The most distinctive residue at this site is a proline, set between an arginine and an aspartate in a loop just past the end of a helix. It belongs to the target, a response regulator from Dyella, and the binder is a 125-residue nanobody. All structures and binding outcomes here are computed predictions, not measurements.

Target sequence: MKTVLLVDDNRDVLEVTAFMLEDAGYEVVAAHSSEQALQVASVRPDIGVVVTDLNLKQGMSGIEMGKAMHDEGLKCPMIVMSGDCEPPWEELQSWMRYLPKPFDRKTLLAAITEHA

Starting nanobody: DVQLVESGGGLVQAGGSLRLSCAASGFTFSRFPMYWGRQAPGKGREWVSGIIPLGDYIAYASSVKGRFTISRDNAKNTLYLQMNNLKPEDTALYYCAKNSSDDGKSLFSMENLYWGQGTQVTVSS

Predicted starting complex, target first:
């Protein structure tokens, strides 16, 4: 079973998304900022996928955070969630997949399974 | 030379306690996040716990949370794992680990760890 690092500054979205993932059998570690996500990643070498909101209020964007994690050695797939009208295609890296909000449980789980 | 030398393992009855130590040398211990991992018979190696250099952020695998406590003494270059309420499924070779980066600030996965030789913990029913 892979551990999911779930990053979103919105507590309600974190709770709902974590429930979907936990119900599917994933271990979920939630972070509400890019700084907290980096702390988690520095002590949990078992992260198998990162699921992050694109727009984090403090610190780096989800894409900037993912690039920093990858440059520092965390080479796992990443799902970037956003409600923005246009995906930031030019900014997405090859290990990142875009997931538009809103999404249901089936769509979230398919994104993780197909990308991992 | 990086060296991680684990000690404190042994045979213990279920419900018992053990304290593992890891003596570190060959690097600036206080700059590195440190980890415990374990490998049960017939299974792959798994992460157990991690602690950042200052010790103020700590994470545990869900299977040990509430029973195990990681700590570090940066003045003694020593990492600890206090294991309470031990269960037969905790039987494993327990390893101390550091990330393989030179500066200790890199993030990493399980394949990026430098592992010690391990200390055996056996929990009898």
């Amino acid at each position: 079973m892979k551990t999911v690092l779930l990053v979103d500054d919105n507590r309600d979205v974190l709770e709902v998304t974590a429930f979907m993932l936990e119900d599917a059998g994933y271990e979920v570690v939630a972070a509400h900022s890019s700084e907290q996500a980096l702390q988690v990643a520095s002590v949990r070498p078992d992260i198998g996928v990162v699921v992050t909101d694109l727009n984090l209020k403090q610190g780096m964007s989800g894409i900037e955070m993912g690039k920093a994690m990858h440059d520092e050695g965390l080479k796992c797939p990443m799902i970037v969630m956003s409600g923005d009208c246009e995906p930031p295609w030019e900014e997405l890296q090859s290990w990142m997949r875009y997931l538009p909000k809103p999404f249901d449980r089936k769509t979230l789980l398919a994104a993780i399974t197909e990308h991992a | 030379d990086v060296q991680l030398v684990e000690s404190g393992g042994g045979l213990v009855q279920a419900g018992g306690s053990l304290r593992l130590s890891c003596a570190a040398s060959g690097f600036t211990f206080s700059r590195f996040p440190m980890y415990w991992g374990r490998q049960a018979p017939g299974k792959g190696r798994e992460w157990v716990s991690g602690i950042i250099p200052l010790g103020d952020y700590i994470a545990y695998a869900s299977s040990v949370k509430g029973r195990f406590t990681i700590s570090r003494d940066n003045a003694k270059n020593t990492l600890y794992l206090q294991m309470n309420n031990l269960k037969p499924e905790d039987t494993a070779l327990y390893y101390c680990a550091k990330n393989s980066s030179d500066d200790g600030k890199s993030l990493f996965s399980m394949e990026n760890l430098y592992w010690g030789q391990g200390t055996q913990v056996t929990v009898s029913s």

Numbering runs sequentially along each chain, with no antibody scheme. At the start, the binder's framework Trp47 lies against the target's Arg44, Pro45 and Asp46, while Phe108 and Met110 of CDR3 also meet Pro45. In CDR2, Ala59 touches target Arg44, and Ile52 and Tyr57 join Tyr35 of CDR1 around Val43 on the target helix. Binder Leu107 rests on a patch formed by target Ala41, Ser42, Met69, Glu72 and Leu74, and makes a backbone hydrogen bond with Glu72.

Each mutant is made from, and compared with, the best design so far, which I call the incumbent.

## Mutant 1: Y35G

The Y35G mutant's predicted binding parallels the incumbent's. Tyr35 in CDR1 hydrogen-bonds to the backbone of target Ser42 and leans on Val43, whereas glycine keeps no lasting contact. The contacts don't explain why losing so much costs so little. With no gain, Tyr35 stays.

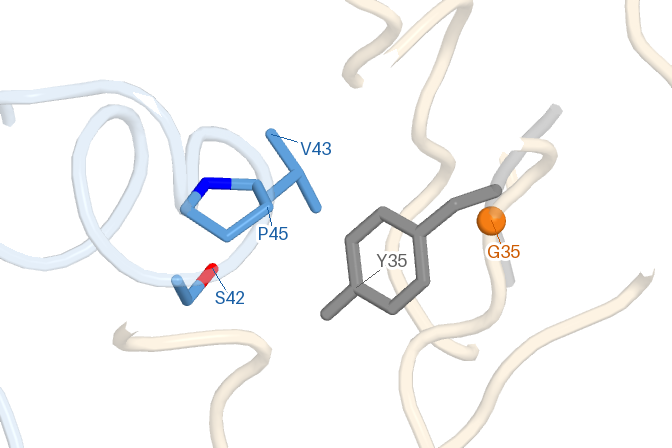
Y35G beside target Ser42, Val43 and Pro45, with the old side chain in gray, the new residue in orange and the target's residues in blue. In every panel, a dashed line is a polar contact in that particular model; the text goes by what most predictions agree on, which may be fewer bonds.

## Mutant 2: S106Y

Carrying S106Y, the binder is expected to attach with about equal firmness. Ser106 in CDR3 only grazes target Glu72, while the tyrosine settles against Ser42. An added contact need not bring a net benefit, and the substitution is not kept.

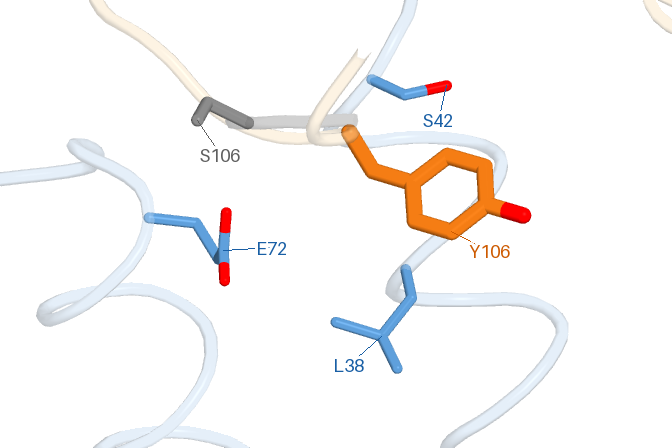
S106Y with target Leu38, Ser42 and Glu72.

## Mutant 3: S109I

With S109I, the binder is predicted to bind less avidly. Ser109 in CDR3 just brushes target Pro45, and with isoleucine there the complex has no reliable arrangement. A branched side chain may be too bulky for this part of the loop, so serine remains.

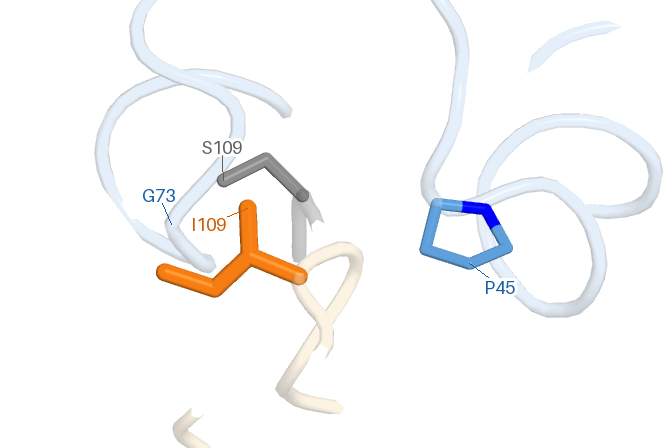
S109I near target Pro45 and Gly73.

## Mutant 4: G50A

If G50A is introduced, binding is expected to weaken. Gly50 in CDR2 makes glancing contact with target Val43, and the alanine mutant cannot be placed with confidence. Alanine adds only a methyl group, which suggests very little spare room. The incumbent stands.

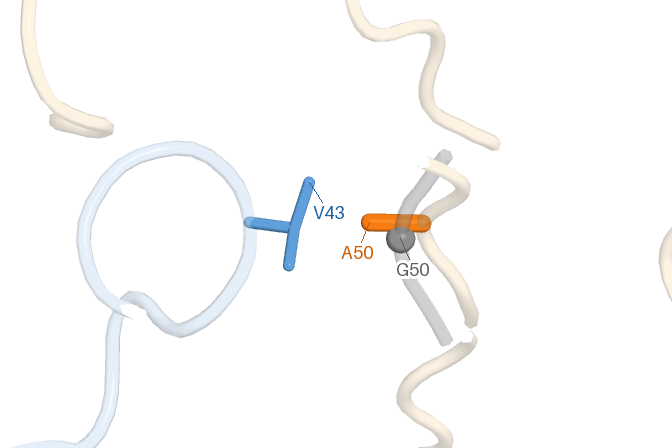
G50A next to target Val43.

## Mutant 5: S109W

Judged against the incumbent, the S109W mutant's modelled hold is looser. Serine's light touch on target Pro45 gives way to an uncertain binding mode. Tryptophan and isoleucine differ greatly in shape, so their shared bulk is the likelier problem. Serine is retained.

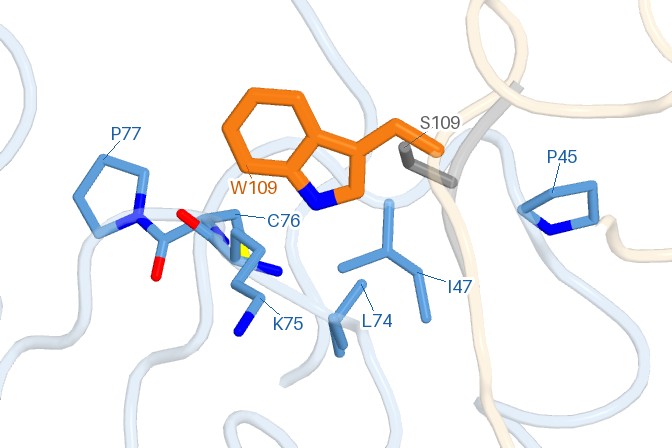
S109W among target Pro45, Ile47 and Leu74 through Pro77.

## Mutant 6: G50V

With G50V, the binder's predicted hold loosens sharply. Glycine sits just within reach of target Val43, but valine leaves no dependable fit and is dropped. The penalty exceeds alanine's, as one would expect if crowding is the cause.

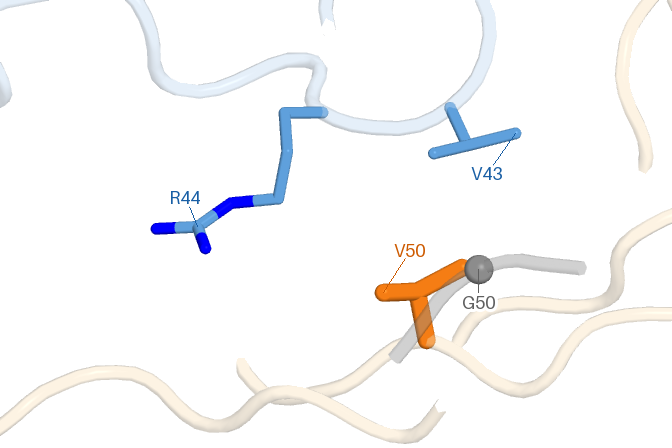
G50V facing target Val43 and Arg44.

## Mutant 7: L113K

In predicted binding, the L113K mutant underperforms the incumbent by a wide margin. Leu113 in CDR3 has no persistent target contact in this design, yet lysine leaves the whole complex in doubt, so direct contacts offer no explanation. Perhaps a charge disturbs hydrophobic packing that supports the loop. Leucine stays.

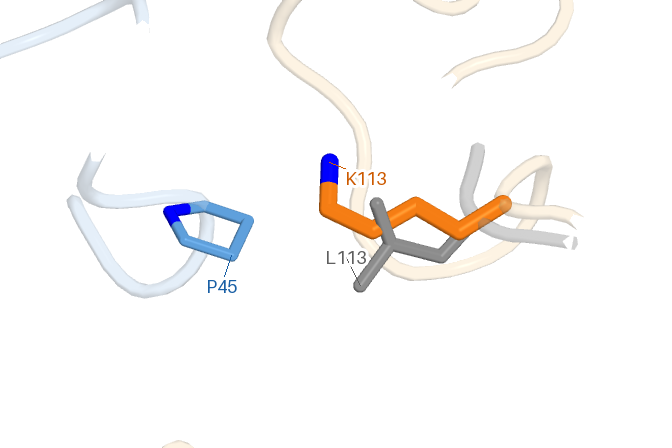
L113K near target Pro45, with the mutant laid onto the earlier design's pose.

## Mutant 8: Y57L

Carrying Y57L, the binder is predicted to attach more firmly. Tyr57 in CDR2 lies across target Gln39, Val40 and Val43, and leucine keeps Gln39 and Val43 while releasing Val40. Elsewhere, binder Ala59 picks up target Val43, and binder Phe108 leaves target Pro45. The smaller aliphatic side chain may let CDR2 seat more comfortably on the helix. This mutant becomes the incumbent.

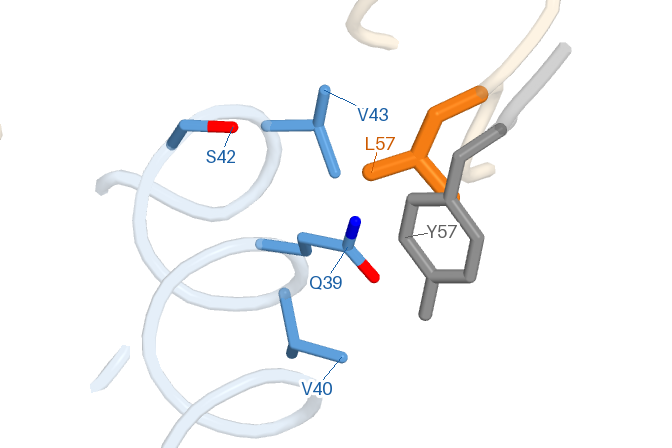
Y57L against target Gln39, Val40, Ser42 and Val43.

## Mutant 9: G50Y

With G50Y, the binder is expected to bind far less avidly. An aromatic ring replaces a glycine that skims target Val43, and no trustworthy complex emerges. That fits a space too tight even for alanine, and Gly50 is kept.

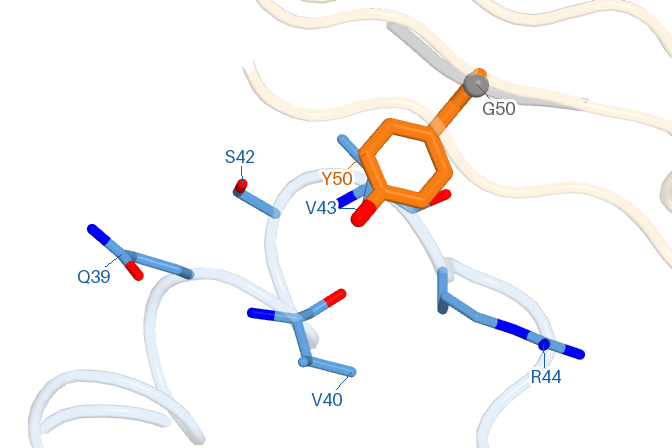
G50Y laid onto the earlier design's pose, with target Gln39, Val40 and Ser42 through Arg44.

## Mutant 10: S109G

If S109G is introduced, predicted binding improves. Serine brushes target Pro45 and Gly73, and glycine adds only a faint touch on Leu74. The larger change is next door, where binder Phe108 gains packing against target Leu38 and Met69 and a backbone-to-backbone hydrogen bond with Glu72.

Glycine takes up little room and allows backbone angles that other residues resist, either of which could help CDR3 bring the phenyl ring onto these hydrophobic side chains. S109G is carried forward with Y57L.

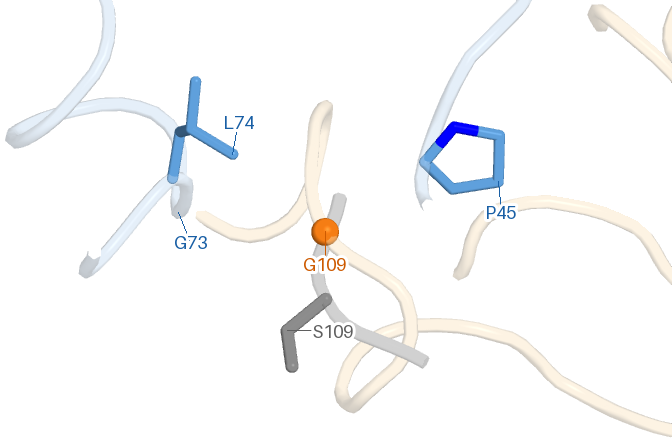
S109G alongside target Pro45, Gly73 and Leu74.

## Mutant 11: N112P

Against the incumbent, the N112P mutant's computed hold is much looser. Asn112 in CDR3 hydrogen-bonds to the backbone of target Gly73, while the proline mutant finds no convincing placement. Proline both removes the side-chain amide and restricts the loop's backbone, and this result cannot separate those effects. Asparagine stays.

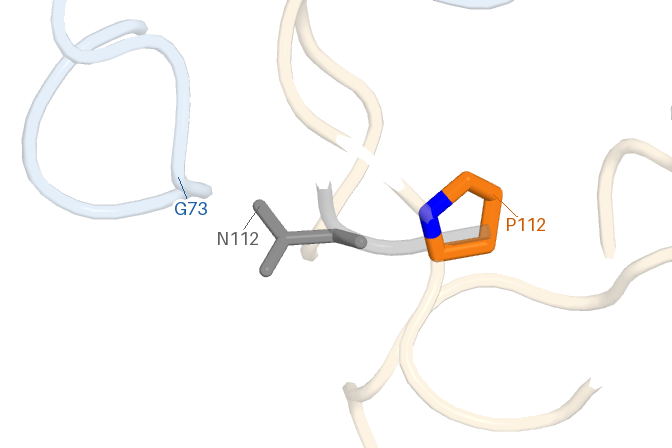
N112P beside target Gly73.

## Mutant 12: G50E

With G50E, the modelled hold loosens greatly. Glycine's marginal contact with target Val43 is replaced by a poorly defined complex. Although target Arg44 is nearby, a negative charge does not rescue a side chain here, probably because it still needs room. The incumbent is unchanged.

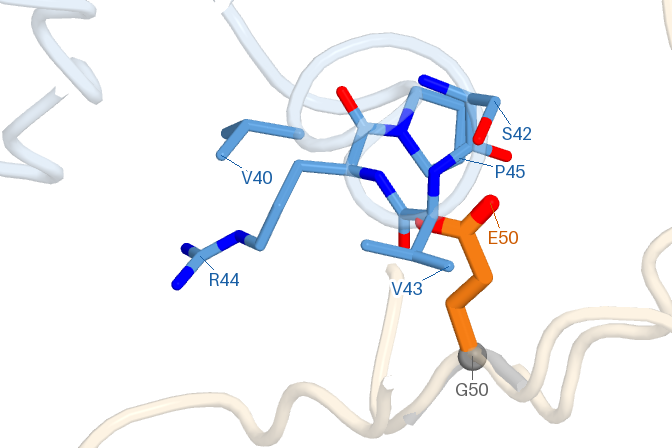
G50E laid onto the earlier design's pose, with target Val40 and Ser42 through Pro45.

## Mutant 13: G109F

The G109F mutant's predicted binding falls far short of the incumbent's. Gly109 passes lightly over target Pro45, Gly73 and Leu74, and with phenylalanine the binder cannot be positioned reliably. As with isoleucine and tryptophan, bulk seems to outweigh any benefit from hydrophobic neighbours. Glycine is retained.

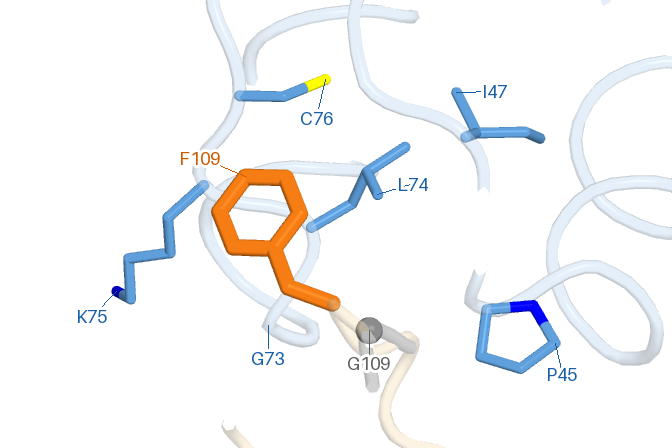
G109F among target Pro45, Ile47 and Gly73 through Cys76.

## Mutant 14: P33M

Carrying P33M, the binder is expected to attach less firmly. Pro33 in CDR1 hardly reaches target Ser42, whereas methionine makes fuller contact with it, so the contacts alone don't account for the decline. Proline's rigidity may be worth more than the extra packing, and it stays.

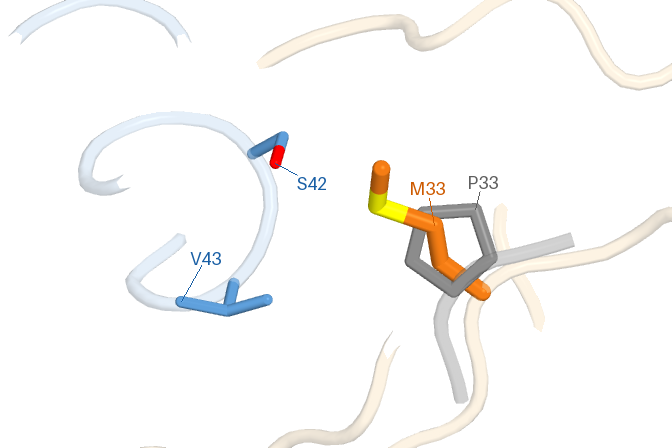
P33M near target Ser42 and Val43.

## Mutant 15: L113F

With L113F, the binder is predicted to bind less avidly. In the incumbent, Leu113 now rests on target Pro45. Phenylalanine does too, but binder Met110 loses its backbone hydrogen bond with that same proline. The larger ring plausibly nudges CDR3 out of alignment, so leucine is kept.

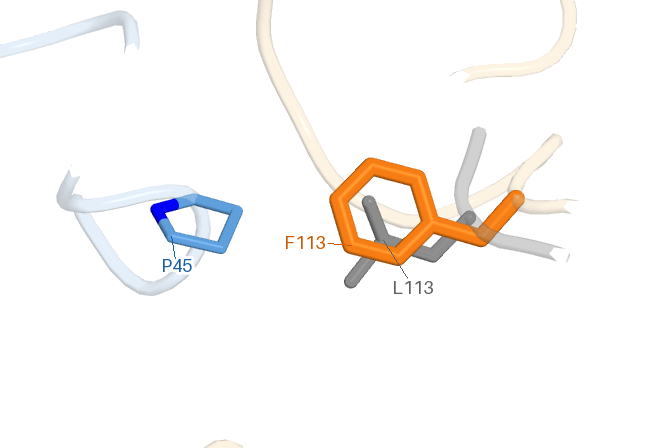
L113F against target Pro45.

## Mutant 16: F108Y

If F108Y is introduced, computed binding stays about the same. Either ring at this CDR3 position contacts target Ala41, Ser42, Met69, Glu72 and Leu74, and the backbone hydrogen bond with Glu72 survives. Tyrosine gives up the contact with Leu38. Its hydroxyl appears tolerated without adding anything, and Phe108 remains.

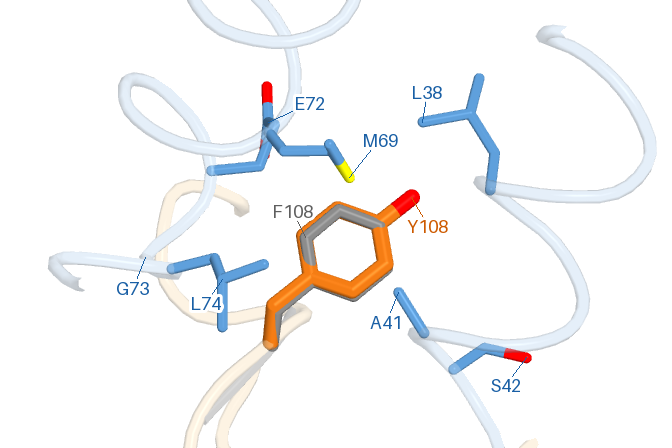
F108Y with target residues including Leu38, Ala41, Ser42, Met69, Glu72 and Leu74.

## Mutant 17: S106P

Judged against the incumbent, the S106P mutant's predicted hold is firmer. Serine's slight contact with target Glu72 gives way to proline packing against Ser42. Tyrosine reaches Ser42 too, without benefit, so proline may help by stiffening CDR3 in a suitable shape. That comparison is imperfect, because the tyrosine mutant lacks Y57L and S109G. S106P joins the incumbent.

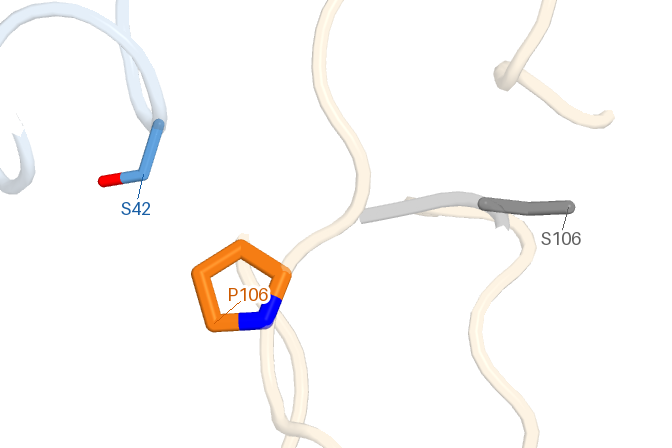
S106P beside target Ser42, with the old binder laid onto the mutant's pose.

## Mutant 18: I52S

With I52S, the binder's modelled hold tightens. Ile52 in CDR2 presses on target Val43, whereas serine scarcely meets it, and binder Ala59 also loses its Val43 contact. These losses don't explain an improvement, though a small polar residue might relieve crowding against the helix. The substitution is kept.

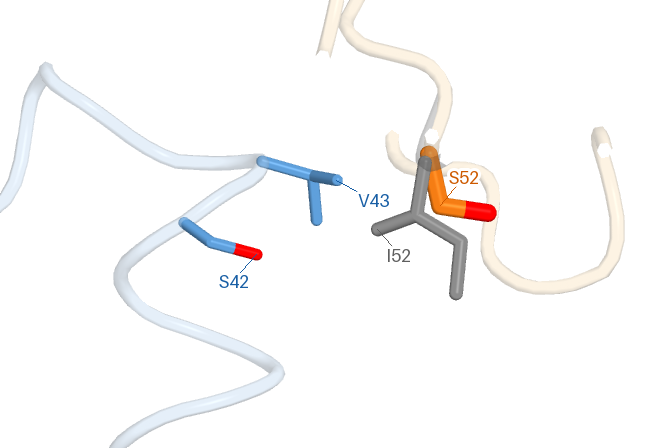
I52S with target Ser42 and Val43.

## The best design and what the target favors

The overall best design combines I52S, Y57L, S106P and S109G. Its predicted binding is far better than that of the start, and its interface is modelled with confidence.

Final sequence: DVQLVESGGGLVQAGGSLRLSCAASGFTFSRFPMYWGRQAPGKGREWVSGISPLGDLIAYASSVKGRFTISRDNAKNTLYLQMNNLKPEDTALYYCAKNSSDDGKPLFGMENLYWGQGTQVTVSS

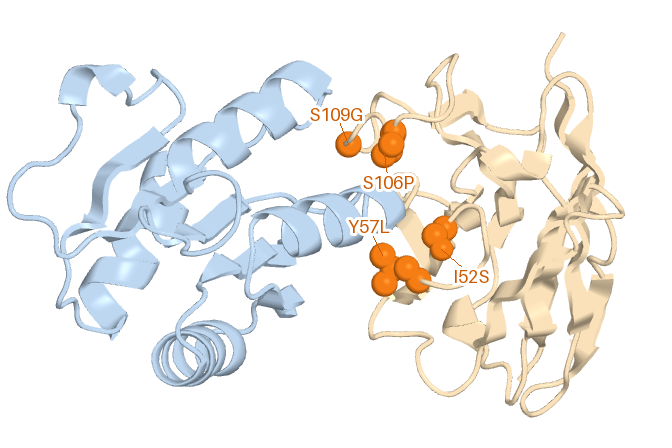
The whole final complex, with the target in pale blue, the binder in pale orange and the side chains that differ from the start as orange spheres.

The predictions favor a binder that covers both the target's Pro45 loop and the largely hydrophobic patch beside it. An aromatic ring suits that patch: binder Phe108 spans target Leu38, Ala41, Ser42, Met69, Glu72 and Leu74 and bonds to the Glu72 backbone, with tyrosine serving about as well. Binder Leu107, which covers most of this patch at the start, ends up touching only Glu72.

Around target Pro45, the favored design keeps the aromatic and hydrophobic side chains of Tyr35, Trp47, Met110 and Leu113, along with Met110's backbone hydrogen bond. Trp47 and Met110 are never varied, so their importance rests on contacts alone, as does that of framework Ser62, whose backbone bonds to target Glu27. Tyr35 appears dispensable, at least in the starting design.

Elsewhere on the binder, the predictions prefer compact residues: leucine at 57 and serine at 52 facing target Val43, proline at 33 and 106 near target Ser42, and glycine at 50 and 109. They disfavor every side chain tried at 50, bulk at 109, proline in place of the hydrogen-bonding Asn112, and lysine or phenylalanine at 113. Where the binder only grazes this target, filling the apparent gap with a large side chain brings no predicted gain and usually a loss.